# Reading the interface between a minibinder and an acetyltransferase

A binder for this site has to satisfy several kinds of chemistry at once. The target, the ribosomal protein bS18 alanine N-acetyltransferase from Loigolactobacillus, presents acidic side chains on its strands, aromatic rings on its loops, and small polar groups nearby. The problem was to match that mixed surface with a helical minibinder of 74 residues.

Target sequence: MKIWQPEKTLLIAQAETLAATCYHLAMAGYRDGSPWSVATFTSNLQAAQQHYLFLKQGDTLCGFLSYSQVLDEIEITNIVVAPAWQQQGWAWFLWQEWLASLPSAQLFLEVRASNTPAYQLYQKLGFTVIGRRKAYYQVPVEDAILMKKEWKVQ

Starting binder sequence: MSFRRLLEKARKLFDEVEDVNDPETLQRLKFLLKEMAEKSDEAREILRSYRIQPESPEDFFRKLKKYVNEKLSQ

Modelled complex:
């Protein structure tokens, strides 16, 4: 298992194929299925400030973390691990490798209020709650918990 | 993509919206806003405000729509 972080030019060139893969990983890996369509993943992969890290075993993509960066502010947009690889520390590995690659920044994320495993992971990573958006998620309707972490390069 | 083309793309999206609480529409608007924020301090403040203040999708949509229309009229 290794981290693969393709450059934006490769993401754009392979956007349709990678979008289908991200969609299938999200459908399988999130309890409530994929939050985005293939078309939305395609657009996101092509967006200039969006970046993707993949968990890769051989030629198989086993999970990913996606984020946007605008100046010193970073928003984590997706993190998912395929079911066959869940509960084996690979989400933690992906986070640690990603954080080590970043400049100093303020990190933001949103998580379903009922997603206790993800919430607990984010607390362990040093995120703190900064707010709550009522009925932010729609299928099913659910609140989002807003979290923030200050990341400093040591 | 140029800042004016980003504004035009956002306006077209506003014209297509039937439900402002649709999560796909909200994500598409957030993608466009992030691109605008690279090129505009005003757009960056809208994005920052949304991250810090727990706004409804309707309030966010209204604020962004107002900004886009004002910039396109200049």
């Amino acid at each position: 298992m290794k981290i693969w972080q393709p450059e934006k030019t490769l993401l754009i060139a392979q956007a349709e194929t990678l979008a289908a893969t991200c969609y299938h990983l999200a459908m399988a890996g999130y309890r409530d299925g994929s939050p985005w369509s293939v078309a939305t993943f395609t657009s996101n992969l092509q967006a200039a400030q969006q970046h993707y890290l993949f968990l890769k075993q051989g030629d198989t993509l086993c999970g990913f973390l996606s984020y946007s960066q605008v100046l010193d502010e970073i928003e984590i947009t997706n993190i998912v691990v395929a079911p066959a690889w869940q509960q084996q520390g690979w989400a933690w590995f992906l986070w640690q490798e990603w954080l080590a690659s970043l400049p100093s920044a303020q990190l933001f994320l949103e998580v379903r209020a009922s997603n206790t495993p993800a919430y607990q992971l984010y607390q362990k990573l040093g995120f703190t709650v900064i707010g709550r958006r009522k009925a932010y998620y729609q299928v099913p309707v659910e609140d989002a918990i807003l979290m923030k972490k200050e990341w400093k390069v040591q | 993509m140029s800042f004016r083309r980003l504004l035009e793309k956002a306006r077209k999206l506003f014209d297509e919206v039937e439900d402002v609480n649709d999560p796909e529409t909200l994500q598409r608007l957030k993608f466009l806003l992030k691109e605008m924020a690279e090129k505009s301090d005003e757009a960056r403040e809208i994005l920052r405000s949304y991250r810090i203040q727990p706004e409804s999708p309707e309030d966010f949509f209204r604020k962004l729509k107002k900004y886009v229309n004002e910039k396109l009229s200049q």

All structures and binding effects described here were predicted by computation, and none was measured in a laboratory.

At the start, the binder's helix 2 lay against target W36, T40 and Y136, while its helix 3 brought arginines to target D72, E73 and E75. Each trial mutated the best design so far and was compared with it.

## Trial 1: F31I

F31I came out ahead in the prediction and was kept. In helix 2, the phenylalanine had packed against target W36, T40 and N44, whereas isoleucine touched target A47. Binder K30 also lost its salt bridge to target E110. The contacts do not explain the gain, though a smaller side chain may have let the helix settle more comfortably.

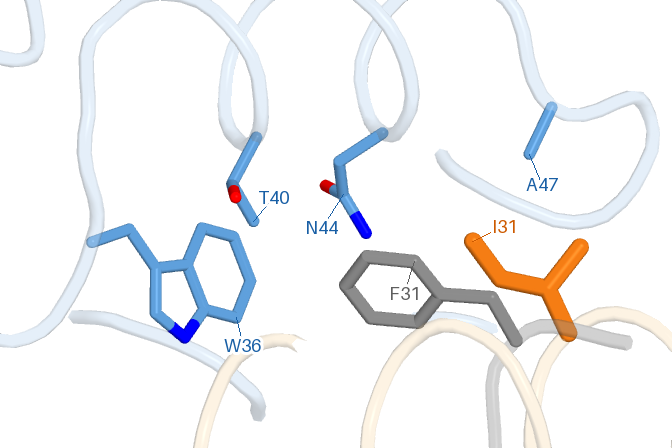
F31I beside target W36, T40, N44 and A47, with the old side chain gray, the new one orange and target residues blue. Each close-up shows one of several predicted models, with close polar atoms joined by dashes; the text goes by what most predictions agree on, which may be fewer bonds.

## Trial 2: K30P/E35D

With K30P/E35D, computed binding went down sharply, and the pair was discarded. No reliable bound arrangement emerged. Binder K30 had paired with target E75, while E35 had only grazed target Q49. Proline removes the charge and disrupts helical hydrogen bonding, making it the likelier cause, although neither mutation was tested alone.

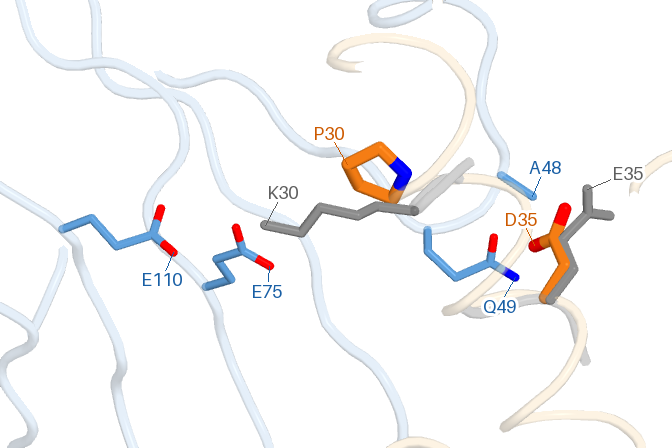
K30P/E35D laid onto the earlier design's pose, near target A48, Q49, E75 and E110.

## Trial 3: P23F/Y50F

P23F/Y50F was predicted to be helpful, and both mutations were carried forward. Proline in helix 2 had only brushed target P35 and W36. Phenylalanine packed against target P35, Y136, Y137 and Q138, plausibly filling a ring-lined recess. In helix 3, F50 kept the tyrosine's contacts with target R133 and added Y136. Binder K30 regained its salt bridge to target E110.

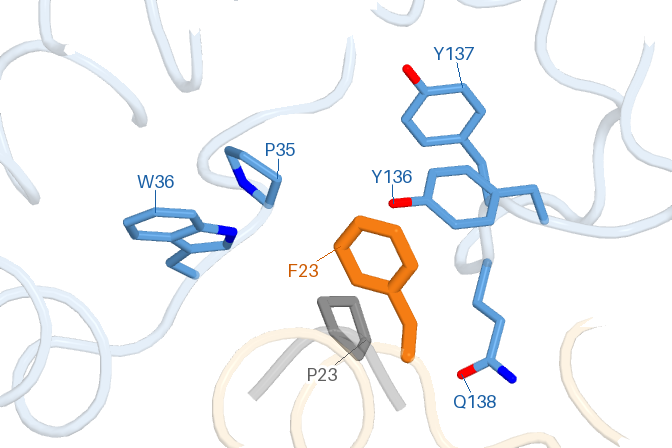
P23F among target P35, W36, Y136, Y137 and Q138.

## Trial 4: D22M/E55M

D22M/E55M left computed binding about level and was not adopted. Both positions lie in binder loops. D22 had scarcely reached target Q138, and methionine found no lasting partner. Position 55 still hydrogen-bonded to target R133 through its backbone, which may explain why its side chain could change.

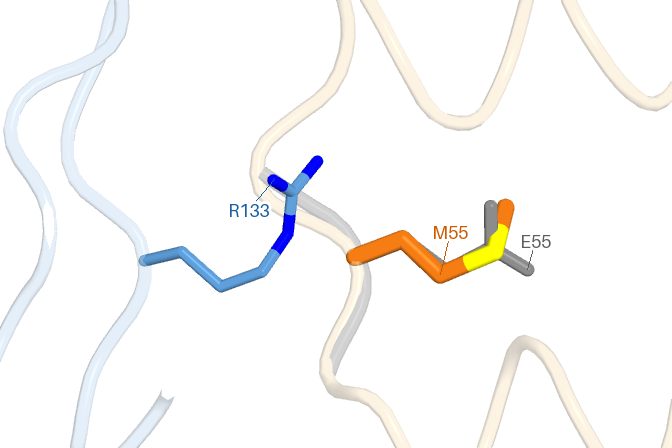
E55M beside target R133.

## Trial 5: F23R

F23R came out behind in the prediction, so phenylalanine stayed. Of the ring's contacts with target P35, Y136, Y137 and Q138, arginine retained only Y137. A flexible, charged chain probably fills this recess less well than a flat, nonpolar ring.

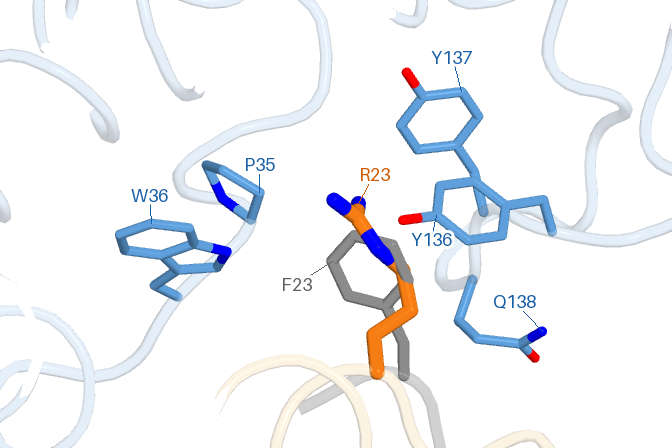
F23R among target P35, W36, Y136, Y137 and Q138.

## Trial 6: L26E

Computed binding went down with L26E, which was dropped. Glutamate in helix 2 preserved leucine's packing on target Y136 and added a salt bridge to target R133. However, binder F50 and Q53 lost their backbone hydrogen bonds to that arginine. The new charge pair may have cost more in disturbed neighbors than it returned.

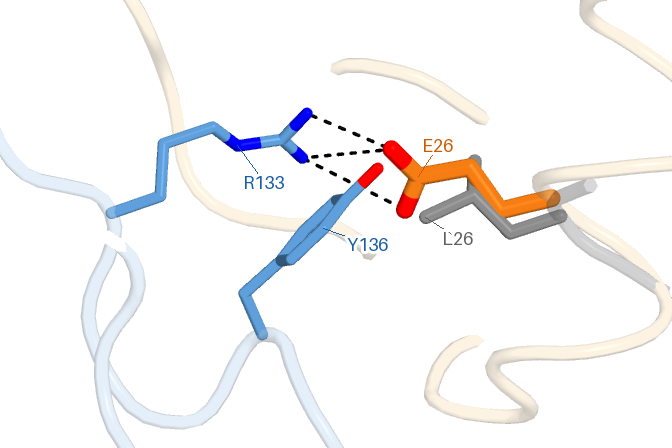
L26E beside target R133 and Y136.

## Trial 7: E35R/E38D

The prediction marked E35R/E38D as harmful, and it was set aside. In helix 2, R35 added target A47 to the existing Q49 contact. D38 hydrogen-bonded to target Q49, which E38 had only skimmed. These added contacts do not account for the decline.

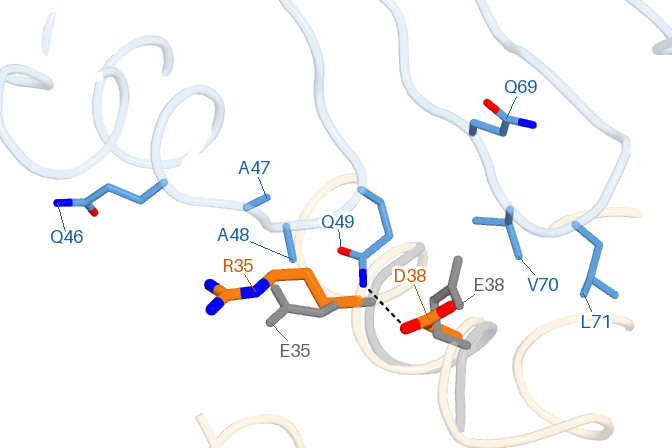
E35R/E38D near target A47, A48, Q49 and V70.

## Trial 8: E24N/E38R

E24N/E38R raised computed binding and became part of the best design so far. Near the start of helix 2, asparagine kept glutamate's hydrogen bonds to target S37 and T40, added the backbone of target P35, and packed on W36. Its amide can donate as well as accept hydrogen bonds, which suits an exposed backbone. R38 turned a glancing contact into packing on target A48, Q49 and V70. Either mutation could have supplied the gain.

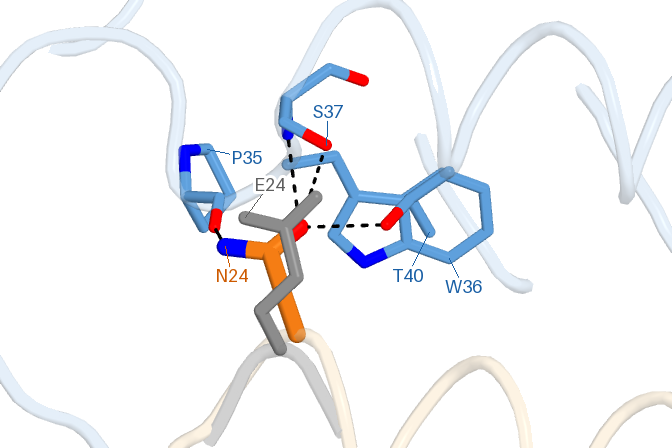
E24N beside target P35, W36, S37 and T40.

## Trial 9: R44Y/R51E

R44Y/R51E fell far behind in the prediction and was rejected. The variant had no dependable pose. In helix 3, R44 had formed salt bridges with target D72 and E73, and R51 with target E73 and E75. Removing these positive charges while adding a negative one probably made the acidic patch repulsive.

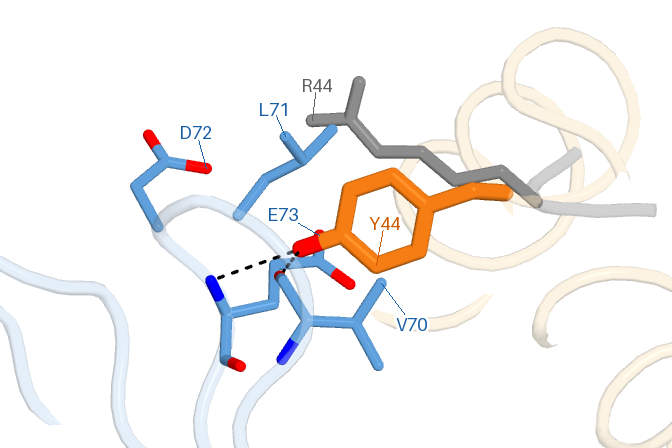
R44Y near target V70, L71, D72 and E73.

## Trial 10: Q27K/R48G

Q27K/R48G was predicted to be very harmful and was not kept. In helix 2, lysine preserved glutamine's contacts with target W36 and Y136 and gained a salt bridge to E110. Glycine gave up R48's salt bridge to target E73 and may also have loosened helix 3. That makes R48G the more plausible culprit, though it was not isolated.

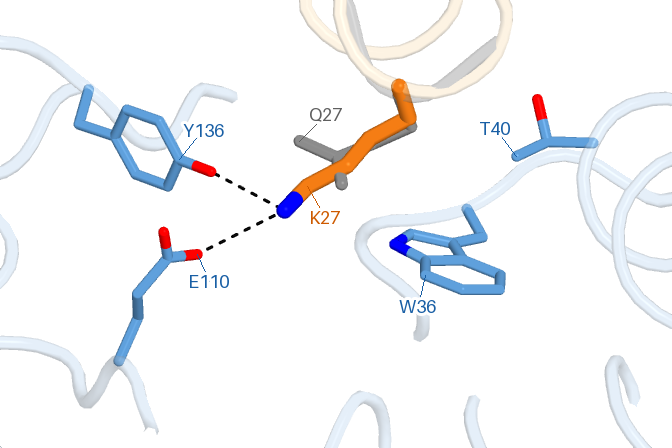
Q27K among target W36, T40, E110 and Y136.

## Trial 11: L26V/K34T

Computed binding went up with L26V/K34T, and both were retained. Valine only brushed target Y136, where leucine had packed. Threonine, also in helix 2, kept lysine's contact with target Q49 but lost the hydrogen bond to S68 and the salt bridge to E75. The contacts leave the gain unexplained, although shorter side chains may have eased crowding.

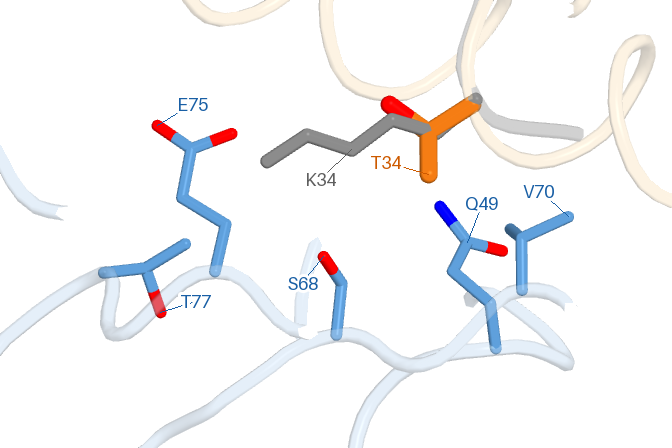
K34T near target Q49, S68, V70 and E75.

## Trial 12: N24Y

N24Y lowered computed binding, so asparagine remained. Tyrosine packed on target P35 and W36 but lost the hydrogen bonds to target P35, S37 and T40. This position appears to need a compact polar group more than extra packing surface.

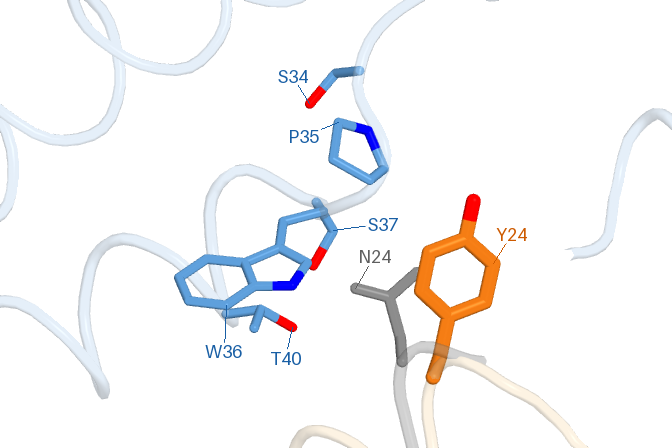
N24Y beside target P35, W36, S37 and T40.

## Trial 13: Q27V/R38A

Q27V/R38A was predicted to be harmless but offered no advantage, and was not adopted. Valine kept target W36 and exchanged the hydrogen bond to Y136 for packing on T40. Alanine retained only target Q49, while binder E35 gained a hydrogen bond to the backbone of target A48. Gains and losses may have balanced.

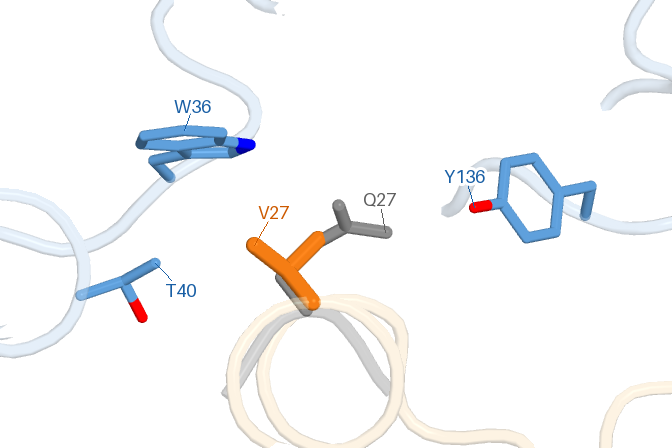
Q27V among target W36, T40 and Y136.

## Trial 14: R51L/I52S

With R51L/I52S, computed binding hardly moved, and the best design so far stood. Leucine lost the salt bridges to target E73 and E75 but packed on E75 and F108. Next door in helix 3, serine touched target F108, whereas isoleucine had grazed I130. The charge at 51 was thus dispensable in this pair, perhaps because packing compensated.

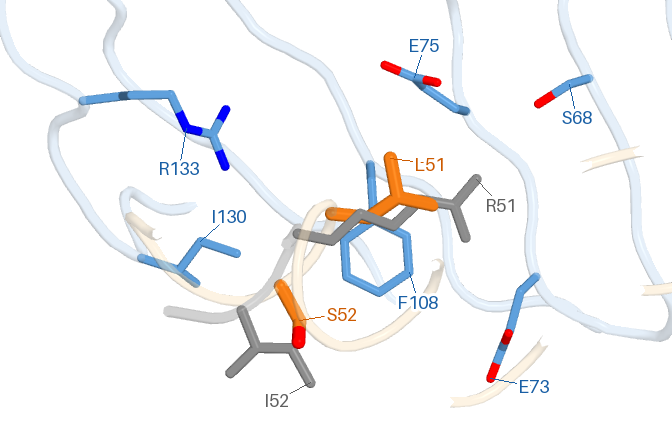
R51L/I52S near target E73, E75, F108 and I130.

## Trial 15: R51H/P57W

R51H/P57W came out far behind in the prediction and was discarded. Histidine kept target F108 but replaced the salt bridges with a hydrogen bond to E75. In helix 4, tryptophan added target R133 to proline's Y136 contact. Since leucine had been tolerated at 51, lost charge alone seems an insufficient explanation. Histidine's shape or tryptophan's bulk may have interfered.

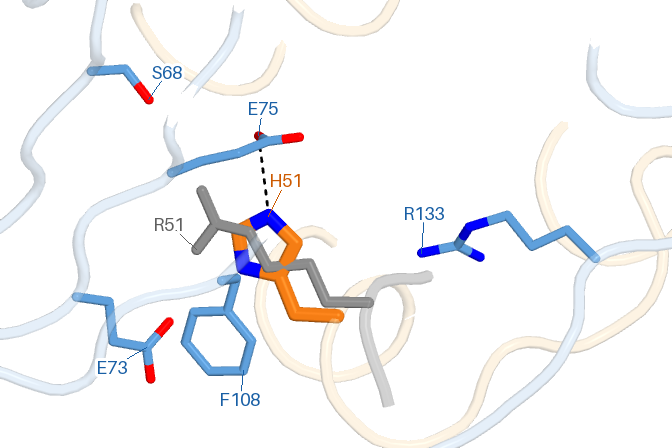
R51H near target E73, E75 and F108.

## Trial 16: F23G/R51Q

Computed binding dropped steeply with F23G/R51Q, which was rejected. Glycine abandoned the packing on target P35, W36, Y136 and Y137. Glutamine made only faint contact with target E73, E75 and F108, supplying neither arginine's charge nor leucine's packing. Both losses probably contributed.

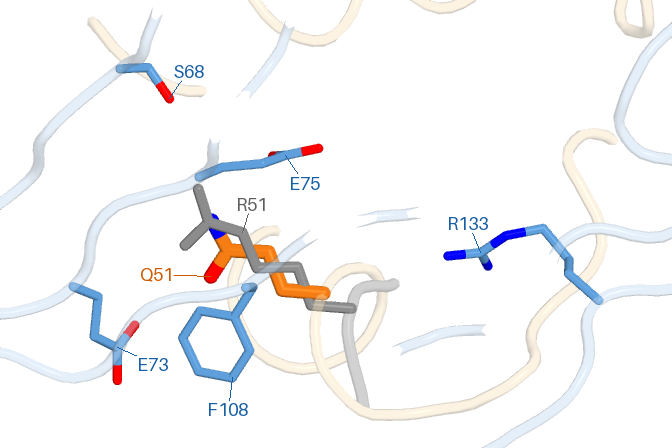
R51Q near target E73, E75 and F108.

## Trial 17: F23Y/T34L

The prediction found F23Y/T34L strongly harmful, and neither mutation was kept. Tyrosine preserved the ring's packing and gained a backbone hydrogen bond to target Q138. Leucine added target S68 to threonine's Q49 contact, while binder E55 lost its backbone bond to target R133. The contacts hardly explain so large a fall. A poorly accommodated hydroxyl at 23 or crowding at 34 is possible.

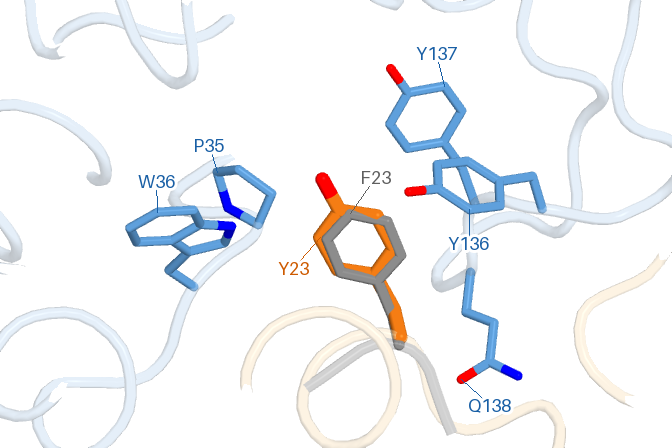
F23Y among target P35, W36, Y136, Y137 and Q138.

## The final design

The overall best came from trial 11 and carried P23F/E24N/L26V/F31I/K34T/E38R/Y50F. It came out far ahead of the starting binder in the prediction, with a confidently modelled interface.

Final binder sequence: MSFRRLLEKARKLFDEVEDVNDFNTVQRLKILLTEMARKSDEAREILRSFRIQPESPEDFFRKLKKYVNEKLSQ

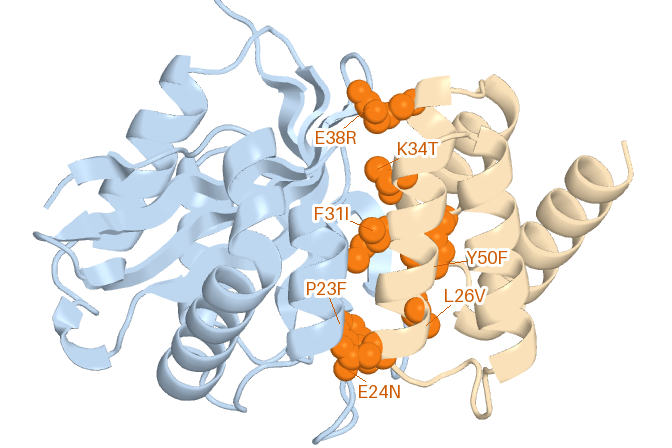
The final complex, with the target pale blue, the binder pale orange and side chains that differ from the start shown as orange spheres.

## What this target wants from a binder

Along binder helix 2, the predictions favor phenylalanine at 23, against target P35, W36, Y136 and Y137, and a compact hydrogen-bonding residue such as asparagine at 24, facing target P35, S37 and T40. They prefer isoleucine to phenylalanine at 31. Valine at 26 and threonine at 34 were favored as a pair, while 27 and 38 tolerated smaller residues together.

Toward the acidic strands, the predictions favor keeping binder K30 opposite target E75 and E110, and R48 opposite E73, with R44 nearby, although this evidence came from paired mutations. Position 51 appears to need either arginine's charge or leucine-like packing near target F108. The binder backbone at 50 and 55 holds target R133.

The predictions argue against arginine at 23, tyrosine at 24 and glutamate at 26. Less directly, they warn against proline or glycine at helical contact positions and negative charge facing the acidic patch. An added contact was not enough to raise predicted binding, so each new side chain should also be judged by what it displaces.